Scientist: The binder, a nanobody, covers a surface of strands and adjoining loops on a lipoyl-binding domain-containing protein from an Actinomycetes bacterium. Both chains are numbered sequentially, without an antibody numbering scheme.

The target: MASLIEHGEDLLVPERMIVAPGVGVFRTIGLNENSKLEAGQTVGMLDGPGTSVPIVSPFSGNLTSIIVEDGERLREGQPVAWLRVN

The starting nanobody: QVQLVETGGGLVQAGGSLRLSCAASGRISSNYVMAWFRQAPGTEREFVALILRDGSAKYADSVKGRFVISRDNDKNMAYLQMNSLKSEDTAIYYCGAFDRDGSDGPSKYAAEIYWGQGTQVTVSS

The two are predicted to dock like this:
């Protein structure tokens, strides 16, 4: 273990990345940049063969941007949106 | 866990170029994302660019056409080529790695985020 920076307390960052929970096609639900999100809120849909799964934010915060486009094919774990928690 | 080390920052004149490097080490899943963020004094950290394992890249509008992100999967490296630099690009640049926890628990929808210590880029006009 090295210096104080390895503990991370002075590097606590408010940024969080919402990712795709599986493979599918991203569908927007019309959220705007800087929308306020509540924990559990849907930020988009992930369409697959015979399925439509909500992509959910586990955090309350401000949606900074959605970094995928409507109709884009996503892989599991692919970044979808980025937000700042309060 | 994952450790990230940024290198390549420095002082450069406006219009110039600089290349940042980020080395990732530690326990990384095979499907992690590398990204660059930056933070200028008195501002919030802002997204710059990211790159998926397959080489697909996305950029913030403010850098599109001037910055190029790339990666070397064999070396777990990401690079940010910064061209046509402006004074507004002055910031601490942070490398981030986003590694989804494959769990069905609360983090199913969120990546764990690992940050480097940052490297200073100063663009003089």
């Amino acid at each position: 273990m090295a210096s104080l920076i390895e503990h991370g307390e002075d590097l606590l960052v408010p940024e969080r990345m919402i990712v795709a929970p599986g493979v599918g096609v991203f569908r927007t639900i019309g959220l705007n940049e800087n929308s306020k999100l509540e924990a559990g809120q849907t930020v988009g849909m992930l369409d697959g063969p015979g399925t439509s799964v909500p992509i959910v934010s586990p955090f309350s915060g401000n949606l900074t941007s959605i970094i995928v486009e409507d109709g884009e094919r996503l892989r599991e774990g692919q970044p979808v949106a980025w937000l700042r928690v309060n | 866990q994952v450790q990230l080390v940024e290198t390549g920052g420095g002082l450069v004149q406006a219009g110039g170029s600089l290349r940042l490097s980020c080395a990732a080490s530690g326990r990384i899943s095979s499907n992690y994302v590398m990204a660059w963020f930056r933070q200028a004094p008195g501002t919030e950290r802002e997204f710059v660019a990211l790159i998926l394992r397959d080489g697909s890249a996305k950029y913030a509008d403010s850098v599109k056409g001037r910055f190029v992100i790339s990666r070397d999967n064999d070396k777990n490296m990401a690079y940010l080529q910064m061209n046509s630099l402006k004074s507004e690009d002055t910031a601490i640049y942070y490398c981030g790695a986003f590694d989804r926890d494959g769990s069905d628990g609360p983090s199913k929808y969120a990546a764990e985020i690992y940050w480097g210590q940052g490297t200073q880029v100063t663009v003089s006009s």

Colleague: The structures and outcomes are all computed, and none is confirmed by experiment. The nanobody's CDR3 runs along the target's E15 to V19 strand, CDR2 lies near P79, and framework residues cover W82.

Scientist: What about the nanobody mutations N31->D and Y109->F? N31, in CDR1, has no lasting contact. Y109, in CDR3, pairs backbones with the target's V19 and rests on P21 and V56.

Colleague: Predicted affinity holds level, so the parent sequence stays. D31 remains free, while F109 keeps those contacts and adds I55. The hydroxyl seems dispensable in this pose.

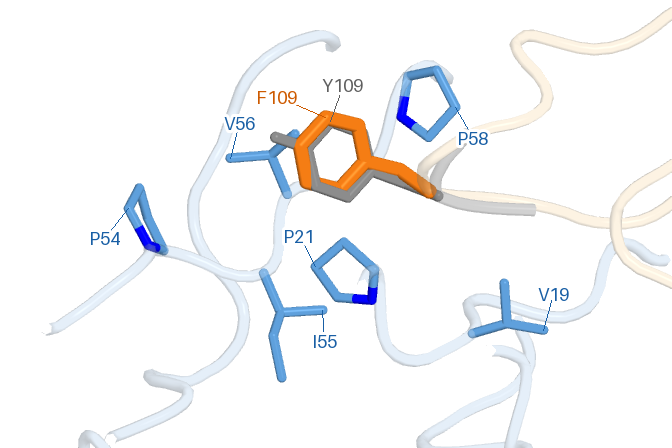
Y109->F near the target's V19, P21, I55 and V56, with the old side chain gray, the new one orange and target residues blue. Only one of the repeated predictions is pictured each time, with dashes for its possible hydrogen bonds; some don't hold up in repeat predictions, and the text doesn't count them.

Scientist: And D54->E with R100->N? D54, in CDR2, grazes the target's R75, and R100, in CDR3, lies against V19 and G77.

Colleague: Predicted binding is about the same, and neither is kept. E54 forms a salt bridge with R75, while N100 gives up V19 but hydrogen bonds to the G77 backbone. Gains and losses may cancel.

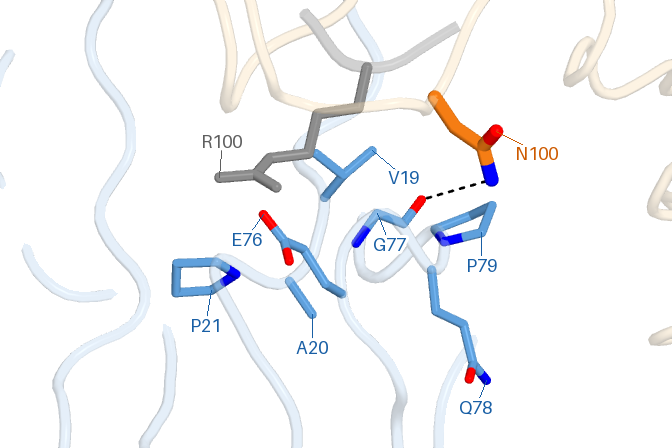
R100->N near the target's V19 and G77.

Scientist: How about R53->W with A111->K? R53, in CDR2, holds no steady contact, and A111, in CDR3, pairs backbones with the target's M17.

Colleague: This variant is a better predicted binder and becomes the parent sequence. W53 brushes R75, G77 and Q78, while K111 loses the M17 bond. The nanobody repositions: its D54 bridges to R75, its K64 bridges to E69, and its K108 replaces Y109 as V19's backbone partner. Removing a positive charge near R75 may help, but this pair can't assign the credit.

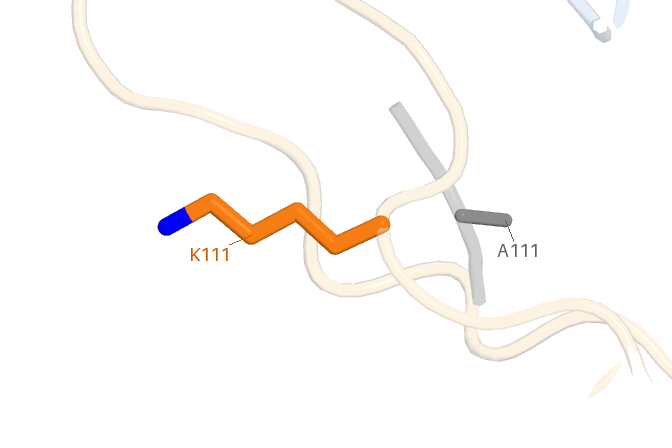
A111->K, with the old binder laid onto the new pose and no target residue close enough to draw.

Scientist: What do L50->H and F98->L do? L50, in CDR2, touches the target's I67, and F98, in CDR3, sits against M17 and W82.

Colleague: Together they are predicted to impair binding and are dropped. H50 reaches I67 and P79, but L98 keeps only M17, and the shifted pose loses the bonds to E69 and V19. A polar ring or a smaller side chain could each suit this hydrophobic patch less well.

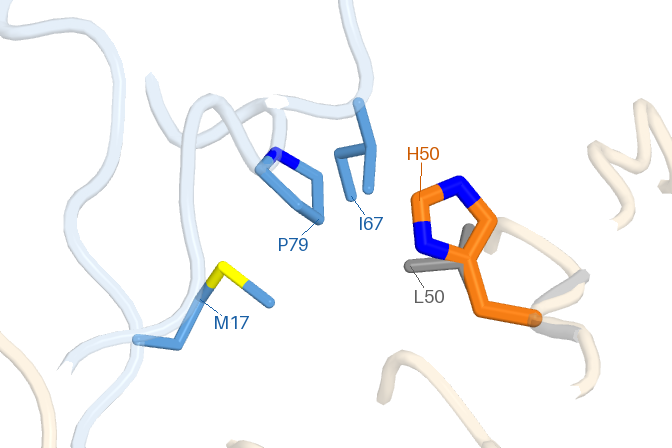
L50->H beside the target's M17, I67 and P79.

Scientist: Is K108->S any different? That lysine has the backbone bond to the target's V19 and leans on V19 and P21.

Colleague: Predicted affinity hardly moves, so lysine stays. S108 retains the V19 bond and adds one to the V56 backbone. A main-chain bond probably has little need of the long side chain.

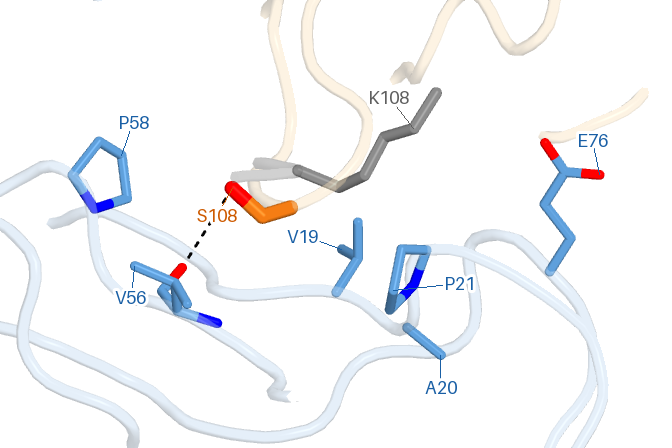
K108->S near the target's V19, P21 and V56.

Scientist: What about Y114->F, at a CDR3 position with no regular target contact?

Colleague: The variant is a comparable predicted binder and isn't adopted. The pose adjusts, but F114 is also unengaged, so the hydroxyl likely contributes little.

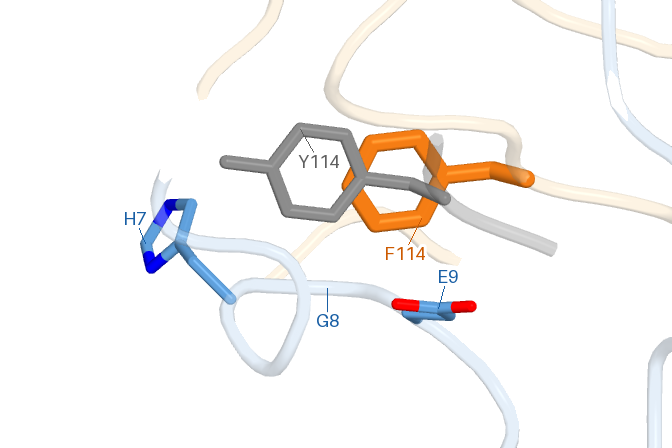
Y114->F with the target's H7, G8 and E9.

Scientist: Suppose R100->F comes with A110->D. In CDR3, R100 now hydrogen bonds to the target's E76 backbone, and A110 pairs backbones with M17.

Colleague: Predicted affinity falls, and both are left behind. F100 lies on E76 and G77, while D110 bridges to R16 and meets P58 and F59. Both old hydrogen bonds disappear. Their loss, or a charge against hydrophobic residues, may outweigh the new salt bridge.

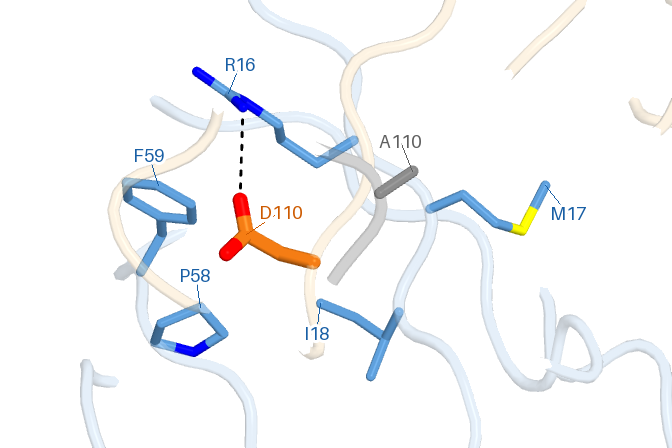
A110->D near the target's R16, M17, P58 and F59.

Scientist: And G105->S? This CDR3 glycine makes no lasting contact.

Colleague: Predicted binding is essentially unchanged, and the parent sequence stands. S105 only skims the target's P21, so there seems to be room for a small side chain but little to gain.

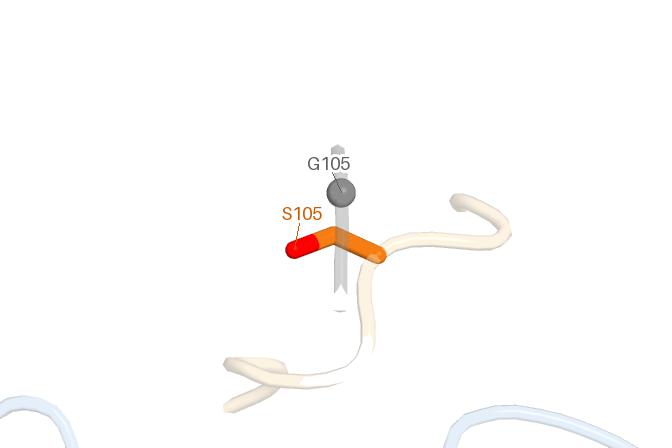
G105->S, with no target residue close enough to draw.

Scientist: How does L52->K fare with Y114->W? L52, in CDR2, rests on the target's Q78 and P79, while Y114 is unengaged.

Colleague: It is a far poorer predicted binder and is discarded. The pose is too uncertain to read contacts from. Lysine would put a charge on a packing surface near the positive R75, though the bulkier W114 could also contribute.

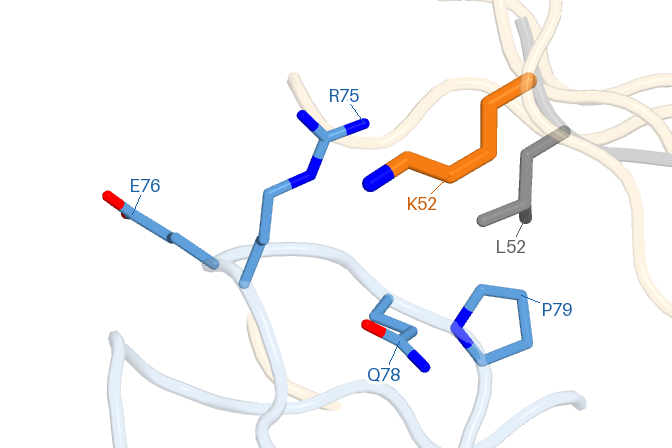
L52->K near the target's R75, Q78 and P79.

Scientist: What happens with W53->T? The tryptophan only lightly touches the target's R75, G77 and Q78.

Colleague: That mutation is predicted to impair binding, so W53 stays. Threonine makes no steady contact, and the neighbouring L52 loses Q78. The large ring apparently does more than its light contacts suggest, perhaps by seating CDR2 against this loop.

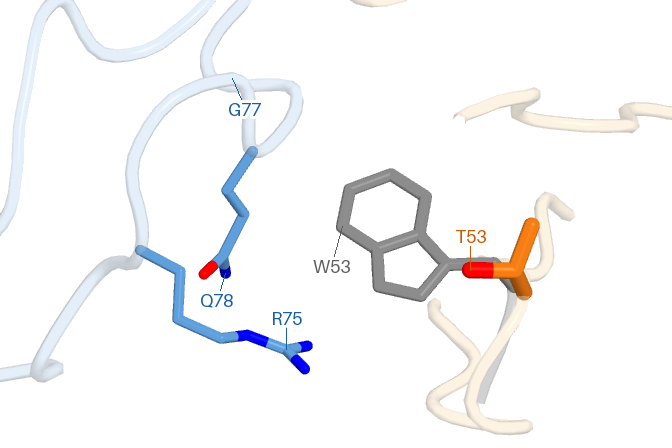
W53->T near the target's R75, G77 and Q78.

Scientist: What of F98->Y with D99->N? F98 contacts the target's M17 and W82, and its neighbour D99 has no stable partner.

Colleague: Predicted affinity rises, and both enter the parent sequence. Y98 lies against M17 and V19 and hydrogen bonds to the G77 backbone, while W53 settles onto Q78. The hydroxyl plausibly ties the strand and loop contacts together. N99 remains free, but removing its charge could matter too.

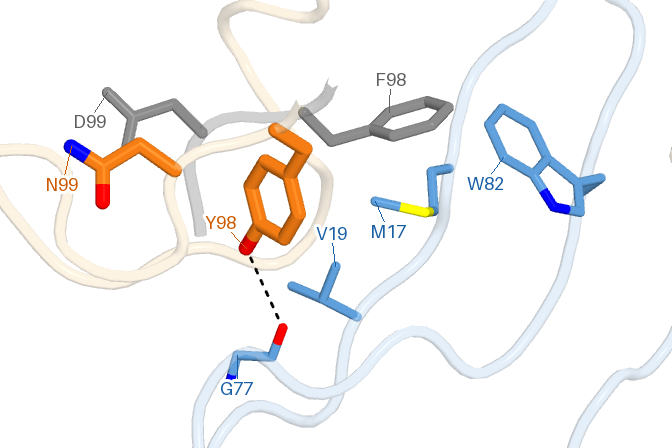
F98->Y and D99->N with the target's M17, V19, G77 and W82.

Scientist: Then Y109->L with E112->G? Y109 now sits on the target's P58 and F59, and E112, also in CDR3, grazes G8.

Colleague: The result is a poorer predicted binder, so neither carries forward. L109 takes the V19 backbone bond from K108 and touches P21 and P58, while G112 just brushes E15 and R16. Losing the ring may cost packing, or glycine may loosen the loop.

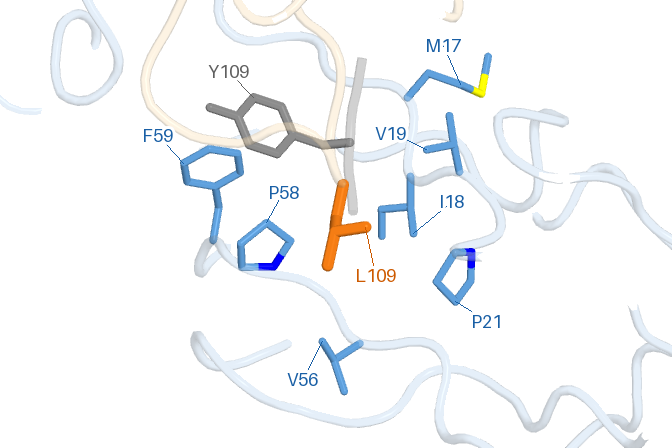
Y109->L near the target's V19, P21, P58 and F59.

Scientist: How about L52->N with D54->R? L52 covers the target's Q78 and P79, and D54 has its salt bridge with R75.

Colleague: Predicted affinity falls sharply, no reliable pose emerges, and the pair is rejected. R54 would face a like charge, and N52 would replace a hydrophobic contact with a polar group. Either could be responsible.

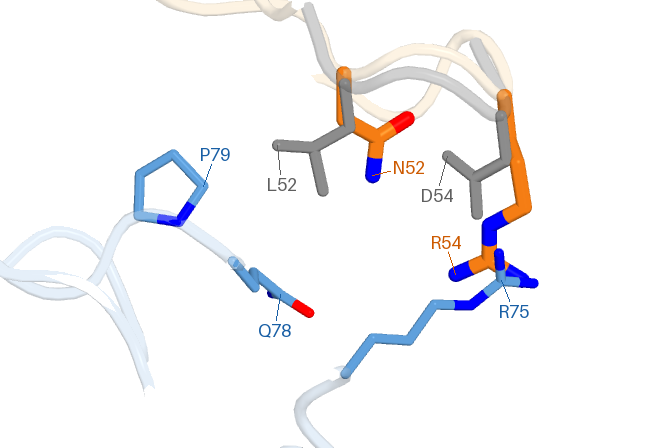
D54->R and L52->N near the target's R75, Q78 and P79.

Scientist: What if W53->R and Y98->F restore those starting residues? W53 now lies across the target's G77, Q78 and P79, and Y98 holds M17, V19 and the G77 backbone.

Colleague: This is predicted to impair binding severely, and the parent sequence is retained. R53 finds no steady partner, and F98 touches only W82. Both positions let go of G77, which may explain the loss without telling us which matters more.

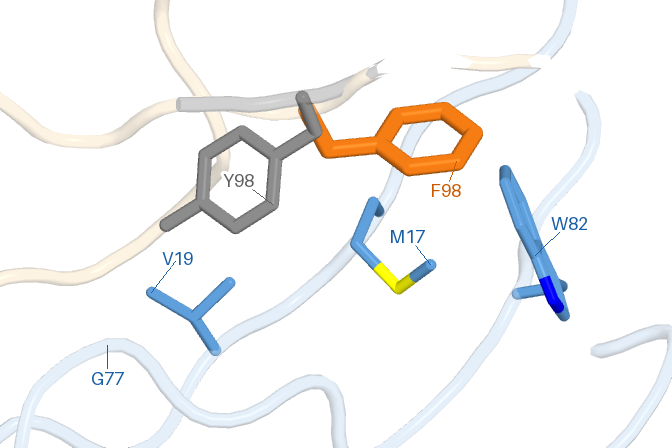
Y98->F with the target's M17, V19, G77 and W82.

Scientist: And W53->R alone, replacing the ring on that same G77 to P79 stretch?

Colleague: Again a far poorer predicted binder, so tryptophan remains. R53 is unengaged, and the shifted nanobody loses contacts with the target's P79, R84 and E15. This mutation suffices for a large loss, leaving the effect of Y98->F unresolved. Since threonine also falls short, the broad ring probably matters in itself, beyond avoiding a charge near R75.

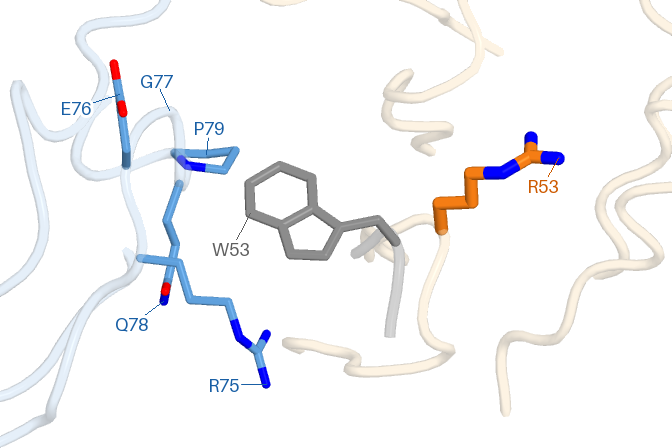
W53->R near the target's R75, G77, Q78 and P79.

Scientist: What does D54->L do, where aspartate pairs with the target's R75?

Colleague: Predicted affinity falls steeply, with no trustworthy pose, and D54 stays. Leucine is similar in size but cannot form the salt bridge. Given that glutamate was tolerated in an earlier pair, the negative charge looks like the important feature.

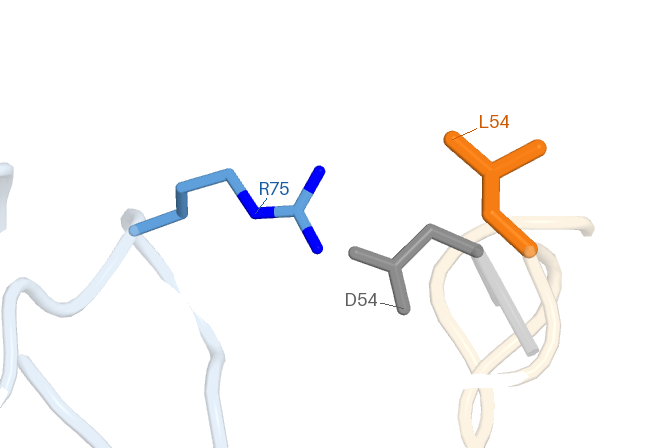
D54->L near the target's R75, with the variant laid onto the earlier design's pose.

Scientist: What about K111->N? That lysine has no steady hold on the target.

Colleague: It is predicted to improve binding and joins the parent sequence. N111 recovers the backbone bond to M17 that alanine had, and touches V19. As the pose shifts, the nanobody's R45 bridges to E15 and its K58 bonds to the I67 backbone. A shorter, neutral side chain probably lets CDR3 lie closer along the strand.

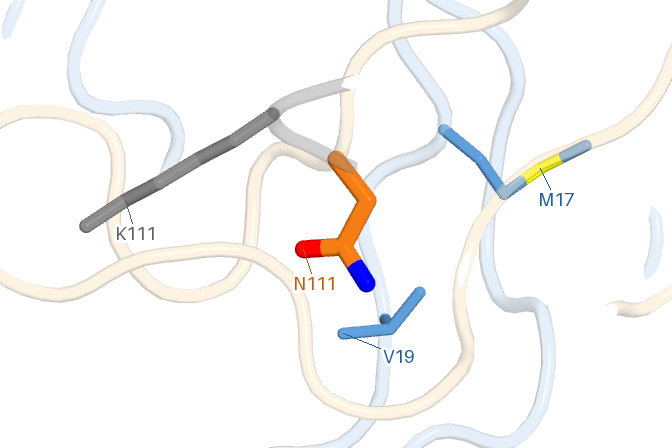
K111->N beside the target's M17 and V19.

Scientist: And Y109->F in this setting? Y109 now pairs backbones with the target's V19, rests on V19, P21 and E76, and hydrogen bonds to E76.

Colleague: The variant is a much poorer predicted binder, so tyrosine stays. F109 keeps the packing and backbone bond but loses the E76 hydrogen bond, and K58 loses its bond to I67. The same mutation made little difference alongside N31->D, when tyrosine had no bond to E76. The hydroxyl's value seems to depend on a pose that gives it a partner.

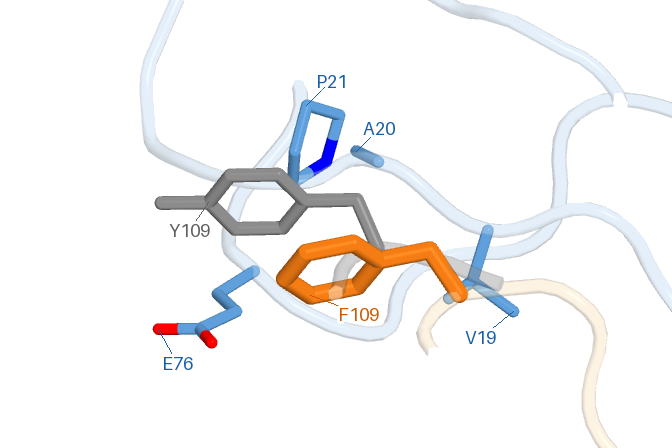
Y109->F near the target's V19, P21 and E76.

Scientist: Which design comes out best overall?

Colleague: The one carrying R53->W, F98->Y, D99->N and A111->N, the last by way of lysine. It is a far better predicted binder than the start, with a confidently modelled interface.

Its sequence: QVQLVETGGGLVQAGGSLRLSCAASGRISSNYVMAWFRQAPGTEREFVALILWDGSAKYADSVKGRFVISRDNDKNMAYLQMNSLKSEDTAIYYCGAYNRDGSDGPSKYANEIYWGQGTQVTVSS

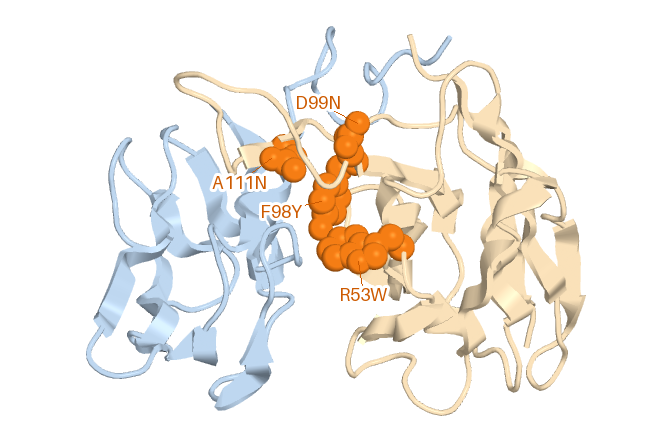
The whole final complex, with the target pale blue, the binder pale orange and side chains that differ from the start as orange spheres.

Scientist: So what does this target want from a binder?

Colleague: The predictions favor a CDR3 that pairs backbones with the target's strand, using binder positions 109, 111 and 113 against V19, M17 and E15. They favor asparagine over lysine at 111, and tyrosine at 109 when it can reach E76. Tyrosine at 98 fits between M17, V19 and G77, though its benefit is never separated from N99.

In CDR2, they favor tryptophan at 53 against the target's G77 and Q78, an acid at 54 facing R75 and, less certainly, leucines at 50 and 52 over P79. The binder's F37 and W115 cover W82, and its E44, R45, K58 and K64 supply salt bridges, though none of these is varied.

The predictions disfavor arginine or threonine at 53, losing the charge at 54, and stripping a partnered hydroxyl from 109. Polar residues at 52 and aspartate at 110 also look risky, but that evidence comes only from paired mutations.